A minibinder against a Bacteroidales serine acetyltransferase

The binder covers a surface of serine acetyltransferase where helices, bearing both hydrophobic and charged side chains, lie next to glycine-rich loop. The binder itself has 77 residues in three helices. All structures and binding effects described here are computed predictions, not laboratory measurements.

Target sequence: MTKNHYKSRKSIKYNLFFTFVYLMLIFPEFRNIFYMRMGRFWRYLLFWFPPLSTLHIWTPSARIGGGLYIGHGWGTVINAYRIGRNCVIGQNCTIGSRNLKEPVLEDNVKVWAHAVVLGDIVVEENSNIGAGAVVVKNVPKSSVVVPAKSSIIRMNGEKVNILL

Starting binder: DHEEMKEMFKHMDEVLNDFEEAYEKGNAREALRQTRERLEKKAEKLKKEGSNKPAESFYFAAANFFAYLEQLVKASQ

Structure prediction before any mutation:
């Protein structure tokens, strides 16, 4: 029993090391998070693992709570004033300033692909910003925000209003 | 500080051993979540204290590692 526990513990730590190497190899957006947490020294030390060039985490590590997950990350800019714990941010998102003020994302906020969150606003805890949504006002806790629906406004040269 | 670094490595070893035990008992996703939360709490405490930036960075990075694993397991279910 004790011998098996010891062997199992060694196996788990060995597997975690290889899993880390796997994440660094396969998920370029994980590299951006790792360097954001560990700093410039580690980026230079691991120069053969460059961060994803189209993902910009401009919010400093000190204002980002633990557990941030970035899905894919291509084209995402993260310039929030503060990000809470366990947030999820997808690809092609813009979290940025308006009038030199940055948004706050509270705990467990999810920002899905192609969403835009701008300005001096708070997205309160446990809220979901649906893919493609544009948010420029506060979002109450536990909300689901969806994008505006598209409309056909011209057809065969004539004005129409057909909600899609 | 040498003593602070020793305490960090000792604590990380305890966290990993506890993770292994929870993982072996069955629910991998729950073991990952618990480990992530424990590391997050330690990182936040160190941030409040402000006196050990290398340890703070390490715990945040470790929490992010486990957060990635948690999401990957979730996506596979």
């Amino acid at each position: 029993m004790t011998k098996n526990h010891y062997k199992s513990r060694k196996s788990i730590k060995y597997n975690l090391f290889f899993t880390f190497v796997y994440l660094m190899l396969i998920f370029p957006e994980f590299r951006n998070i790792f360097y954001m947490r560990m700093g410039r020294f580690w980026r230079y030390l691991l120069f053969w693992f460059p961060p994803l060039s189209t993902l910009h985490i401009w919010t400093p590590s000190a204002r980002i709570g633990g557990g941030l997950y970035i899905g894919h990350g291509w084209g995402t800019v993260i310039n929030a004033y503060r990000i809470g714990r366990n947030c999820v941010i997808g690809q092609n998102c813009t979290i940025g300033s308006r009038n030199l003020k940055e948004p706050v994302l509270e705990d467990n906020v999810k920002v899905w692909a192609h969403a835009v969150v701008l300005g001096d606003i708070v997205v309160e805890e446990n809220s979901n910003i649906g893919a493609g949504a544009v948010v420029v006002k506060n979002v109450p806790k536990s909300s689901v925000v969806v994008p505006a629906k598209s409309s056909i406004i011209r057809m065969n040269g004539e004005k129409v209003n057909i909600l899609l | 500080d040498h003593e602070e670094m020793k305490e960090m490595f000792k604590h990380m070893d305890e966290v990993l051993n506890d993770f292994e035990e929870a993982y072996e008992k069955g629910n991998a996703r729950e073991a990952l979540r618990q480990t992530r939360e424990r590391l997050e709490k330690k990182a936040e405490k160190l941030k409040k204290e402000g006196s050990n930036k290398p340890a703070e960075s390490f715990y945040f990075a470790a929490a992010n590692f486990f957060a990635y694993l948690e999401q990957l397991v979730k996506a596979s279910q």

Each round makes substitutions in the current lead, the best design so far, beginning with this one. Residues belong to the binder unless labelled as the target's.

Round 1. Model output for E40D/F66L: impaired binding. On helix 2, E40 hydrogen-bonds to target N86 and the backbone of target G67; the shorter aspartate only rests against target G66. On helix 3, leucine loses the contact F66 makes with target L16. Either loss could be responsible, and neither substitution is kept.

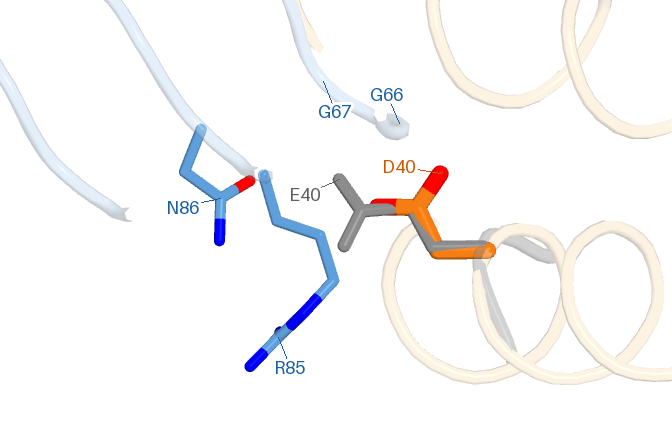
E40D beside target G66, G67, R85 and N86, with the old side chain gray, the new one orange and target residues blue. Dashes in these pictures mark polar contacts in a single prediction; the text follows the consensus of the predictions, so the two can differ.

Round 2. D13P/L69N makes predicted binding weaker. Proline removes the salt bridge from D13 to target K13 and may distort helix 1. Asparagine still touches target T19, but puts a polar amide where a hydrophobic leucine sat. The starting design remains the lead.

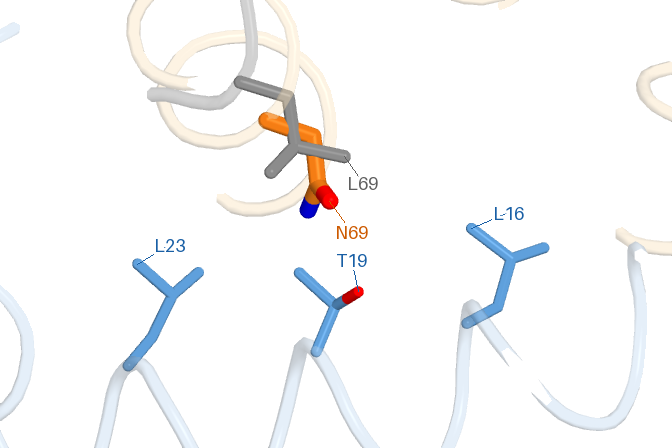
L69N with target L16, T19 and L23.

Round 3. F60K/Y68M: predicted binding deteriorates sharply versus the current lead. Two helix 3 rings go at once: F60, which lies against target R37 and G66, and Y68, which nestles among target L23, E29, F30, I33 and Y69. The variant cannot be placed reliably, so its contacts are unknown, though lysine near target R37 would plausibly be repelled. It is dropped.

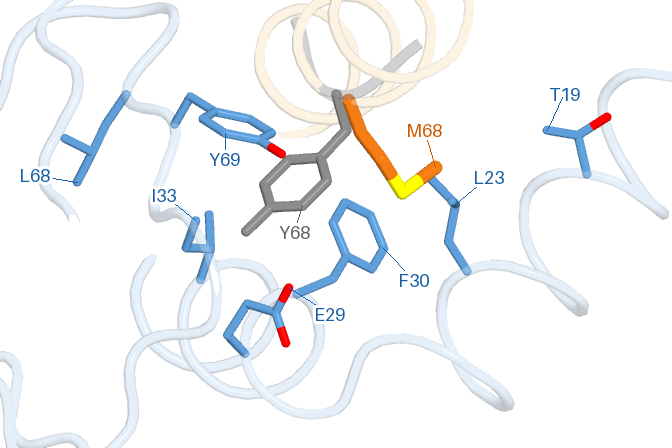
Y68M laid onto the earlier design's pose, near target L23, E29, F30, I33 and Y69.

Round 4. Model output for F58M/F60V: severely impaired binding. Again no dependable binding mode emerges, and the lead stands. F58 only grazes target M38, whereas F60 sits squarely in the interface. Both rounds that remove the ring at 60 fare badly, suggesting that a broad, flat side chain matters there.

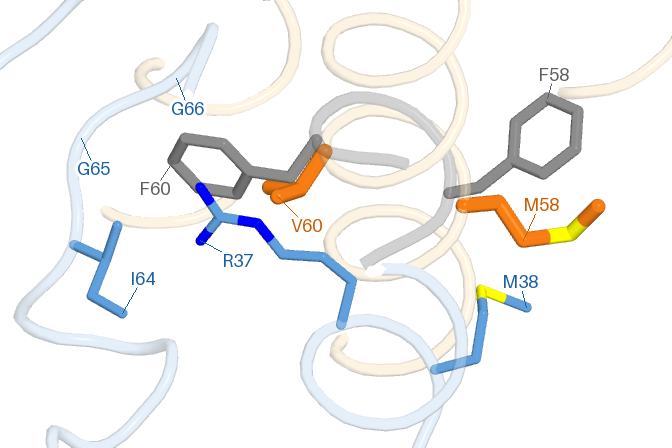
F60V and F58M with target R37, M38, I64, G65 and G66.

Round 5. F60Y/N64D makes predicted binding much stronger. Tyrosine preserves the ring's contacts and extends them to target G65. Aspartate turns N64's hydrogen bond with target R37 into a salt bridge, and bonds to the backbone of target G67 as well as L68. A carboxylate suits this meeting of arginine and backbone amides, although the two substitutions cannot be credited separately. Both enter the new lead.

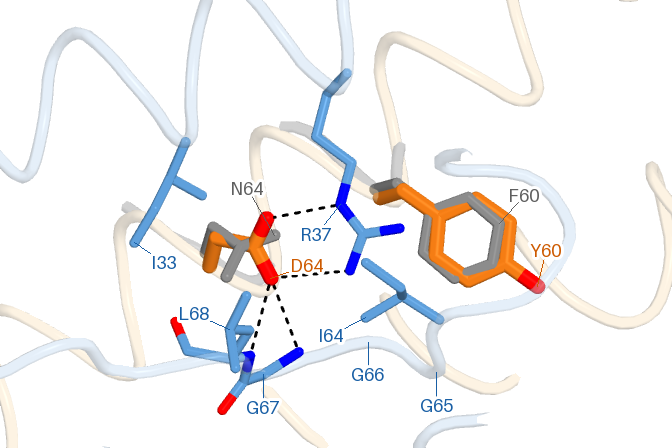
N64D and F60Y with target I33, R37, G65, G66, G67 and L68.

Round 6. E44R/F66L: predicted binding deteriorates versus the current lead. On helix 2, E44 forms a salt bridge with target R85, and arginine instead brings two positive charges together. F66L again gives up the contact with target L16, so charge may not be the whole story. Both are discarded.

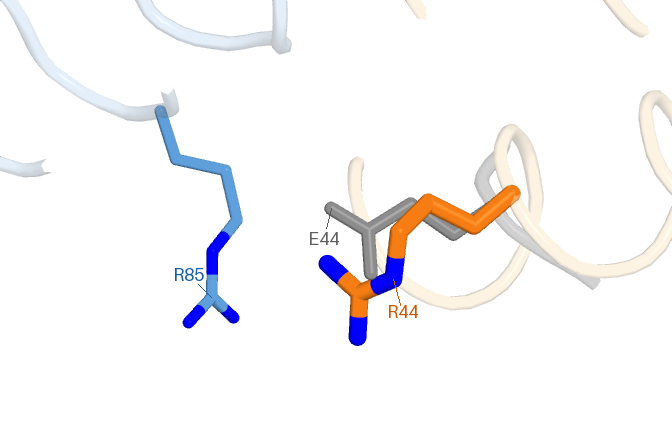
E44R next to target R85.

Round 7. Model output for E20M/A67D: impaired binding. Methionine on helix 1 still lies against target R9 and I12, but cannot reproduce E20's salt bridge to that arginine. At 67, aspartate sets a charge against target G67 without gaining a hydrogen bond, where a small alanine probably fits more easily. The lead is unchanged.

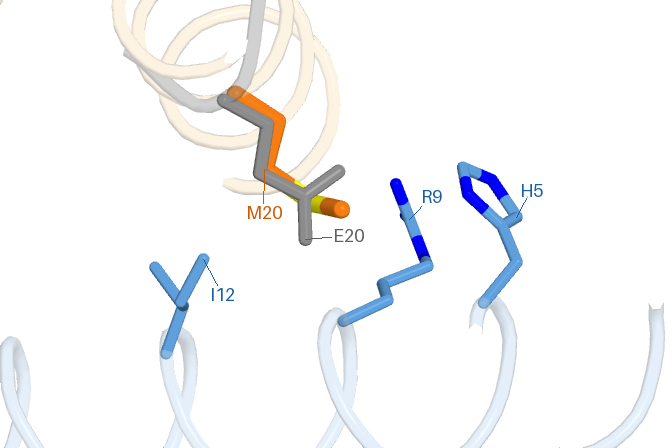
E20M with target H5, R9 and I12.

Round 8. R36H/L72M makes predicted binding weaker. Histidine on helix 2 keeps the hydrogen bond to target N86 but loses arginine's packing against it. Near the end of helix 3, methionine trades leucine's contact with target F27 for one with target L23. These modest shifts do not clearly explain the drop, and neither is retained.

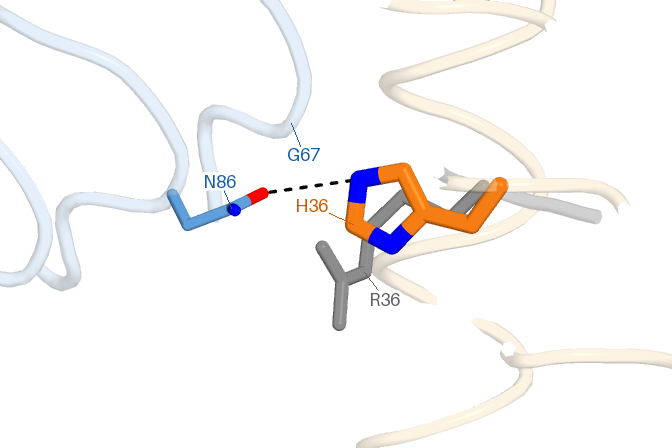
R36H with target G67 and N86.

Round 9. F19A/Y68M: predicted binding holds steady versus the current lead, which stays. Alanine gives up F19's contacts with target I12 and L16. Methionine loses Y68's hydrogen bonds to target E29 and the backbone of target I70, yet still fits against target L23, F27, F30 and Y69. Hydrophobic filling therefore seems sufficient at 68 in this lead, which points to F60K as the likelier problem in round 3.

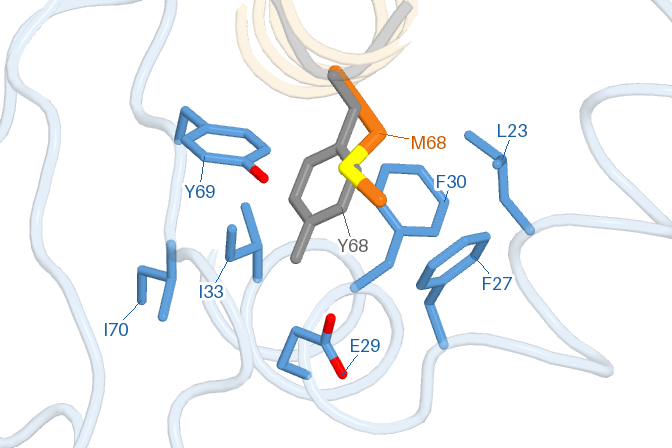
Y68M with target L23, F27, E29, F30, Y69 and I70.

Round 10. Model output for M8D/F58K: essentially unaltered binding. Aspartate loses the helix 1 contact between M8 and target W42, while lysine brushes target M38 as lightly as F58 did. Both positions appear peripheral, strengthening the case against F60V in round 4. Neither change is adopted.

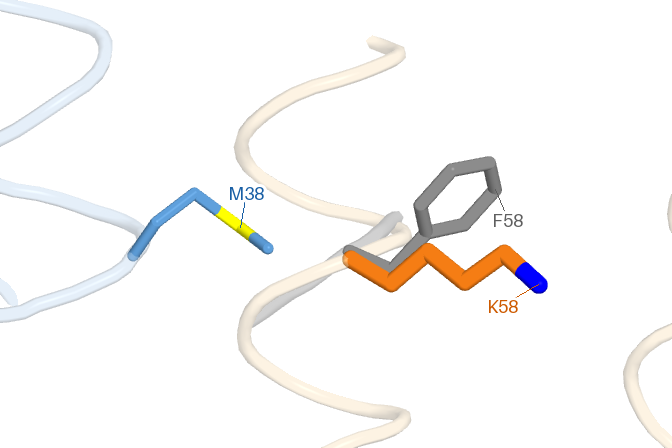
F58K beside target M38.

Round 11. F65A/Q71M makes predicted binding stronger. On helix 3, F65 contacts target T19, F20, L23 and F30, whereas alanine touches only F30. Methionine replaces glutamine against target Y69, offering that ring a more hydrophobic partner. A61 also gains contact with target F34, so removing bulk may let the helix settle better, though either substitution could drive the gain. This becomes the lead.

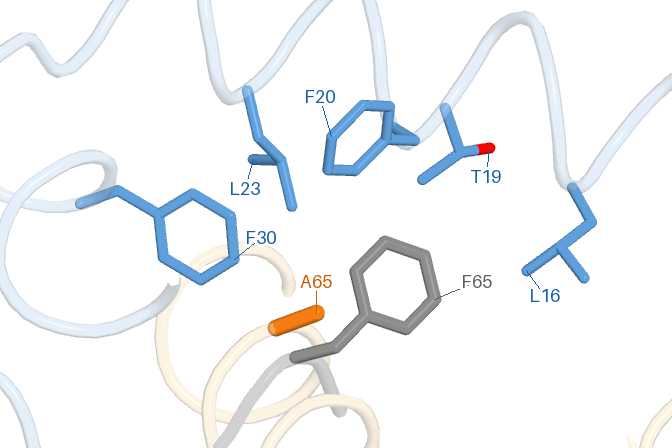
F65A with target L16, T19, F20, L23 and F30.

Round 12. L69V/L72M: predicted binding holds steady versus the current lead. The shorter valine nearly loses touch with target T19, while methionine keeps L72's contacts with target Y22 and F27 and adds target L23. This end of helix 3 seems to tolerate similar hydrophobic residues, casting suspicion on R36H in round 8. The lead keeps both leucines.

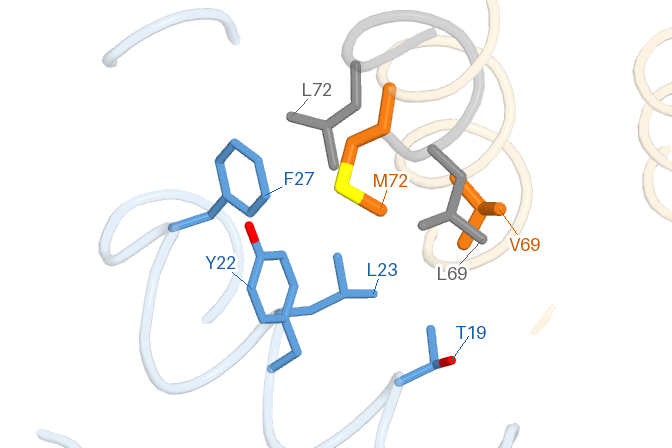
L72M and L69V with target T19, Y22, L23 and F27.

Round 13. Model output for R36K/E37D: impaired binding. Lysine retains the hydrogen bond to target N86 and reaches target G67. E37 has no lasting target contact, and aspartate only skims target N86. Nearby, E40 exchanges its bond to target N86 for a salt bridge with target R85. That rearrangement does not obviously account for the result, and the pair is dropped.

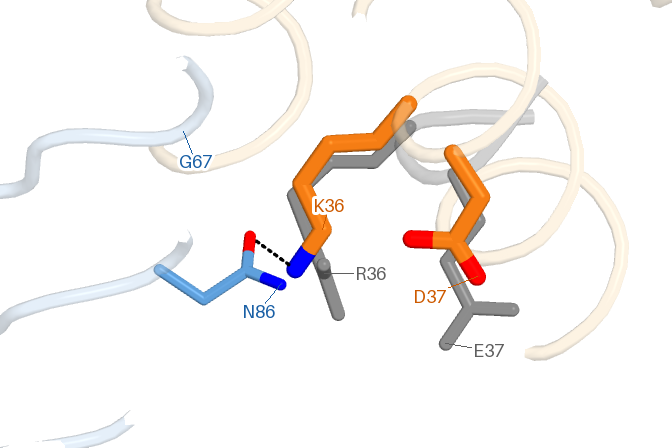
R36K and E37D with target G67 and N86.

Round 14. D64S/A65M makes predicted binding much weaker. Serine forfeits D64's salt bridge with target R37 and both backbone hydrogen bonds. Methionine refills the space F65 occupied, touching target L16, T19, F20, L23 and F30, but this packing does not rescue the design. The lost polar network is the likelier cause, perhaps compounded by bulk at 65. The lead stands.

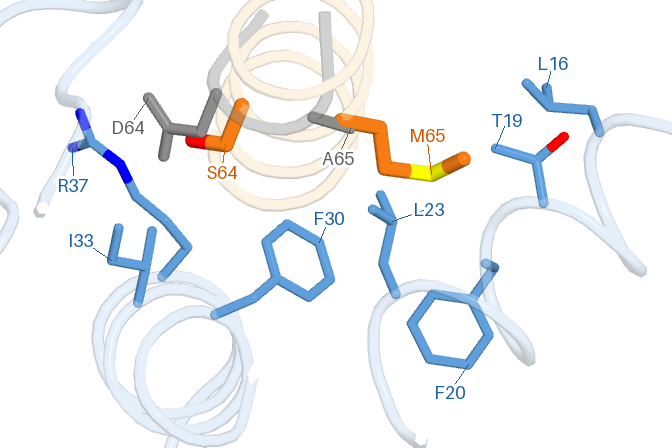
D64S and A65M with target L16, T19, F20, L23, F30, I33 and R37.

Round 15. H2K/S57G: predicted binding holds steady versus the current lead. Neither histidine nor lysine at the start of helix 1 engages the target. Glycine removes the hydrogen bond from S57, on helix 3, to the backbone of target R37, so that bond appears dispensable. Neither substitution is carried forward.

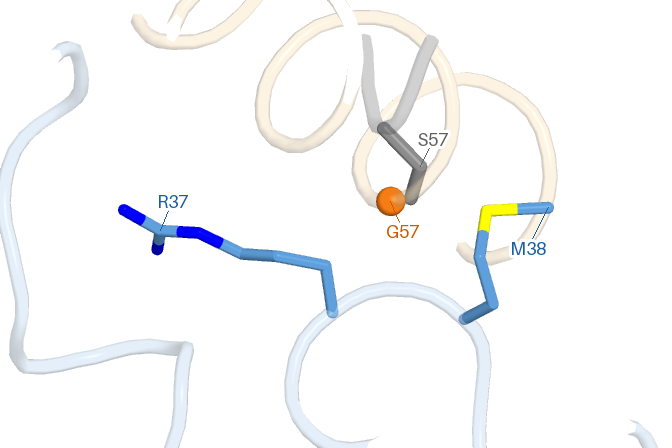
S57G with target R37 and M38.

Round 16. Model output for R36L/L72Y: impaired binding. Leucine cannot hydrogen-bond to target N86. Tyrosine, despite its size, loses target F27 and hardly reaches target Y22, suggesting a poor fit. Three different replacements of R36 have now accompanied a predicted decline, though always with a second substitution. The lead is unchanged.

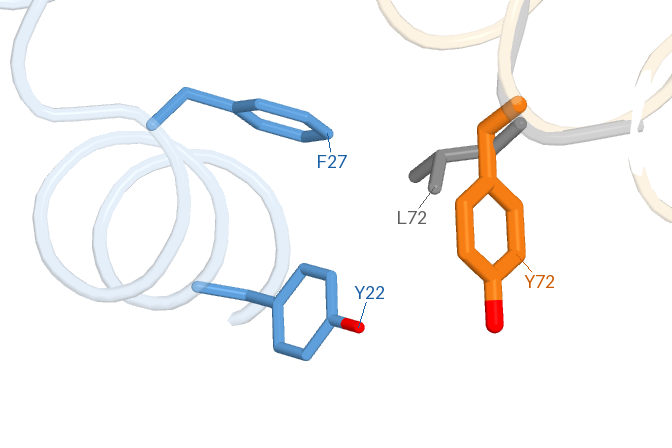
L72Y with target Y22 and F27.

Round 17. E40D/Y68Q makes predicted binding weaker. Aspartate again loses target N86, this time gaining a salt bridge with target R85 and a backbone bond to target G66. Glutamine loses the backbone bond to target I70 and sits among target L23, F27, F30 and Y69. Methionine was tolerated without that bond, so polarity in a hydrophobic pocket is the more plausible cost at 68. Both are discarded.

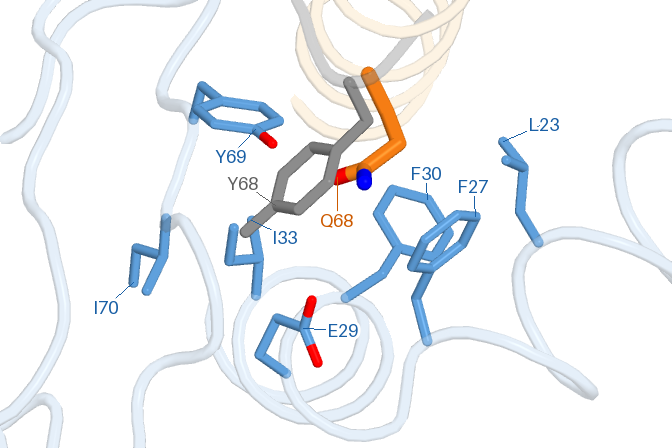
Y68Q with target L23, F27, E29, F30, Y69 and I70.

The best design comes from round 11 and carries F60Y/N64D/F65A/Q71M. It is predicted to bind far better than the start, with a confidently modelled interface.

Final binder: DHEEMKEMFKHMDEVLNDFEEAYEKGNAREALRQTRERLEKKAEKLKKEGSNKPAESFYYAAADAFAYLEMLVKASQ

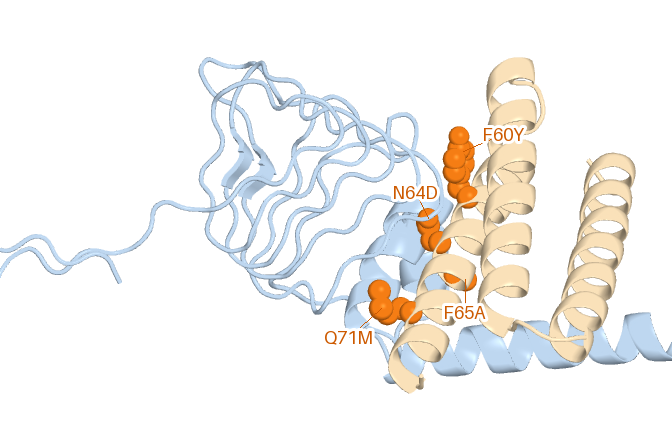
The final complex, with the target pale blue, the binder pale orange and side chains that differ from the start as orange spheres.

What does this target want? With the caution that substitutions were always tested in pairs, the predictions favor an interface centered on helix 3. Position 60 wants an aromatic ring against target R37 and the glycine loop, and 64 an aspartate that engages both. They favor alanine at 65 together with methionine at 71, a small residue at 67, and a large, mostly hydrophobic side chain at 68. Leucines suit 69 and 72, with valine and methionine tolerated there.

On helix 2, the predictions favor R36 and E40 facing target N86, and E44 opposite target R85. E20 and F66 also seem worth keeping, while positions 2, 8, 19, 57 and 58 look more forgiving. The changes to avoid are losing the ring at 60 or the charge at 64, shortening E40, placing a positive charge at 44, putting polar amides at 68 or 69, and introducing proline into helix 1.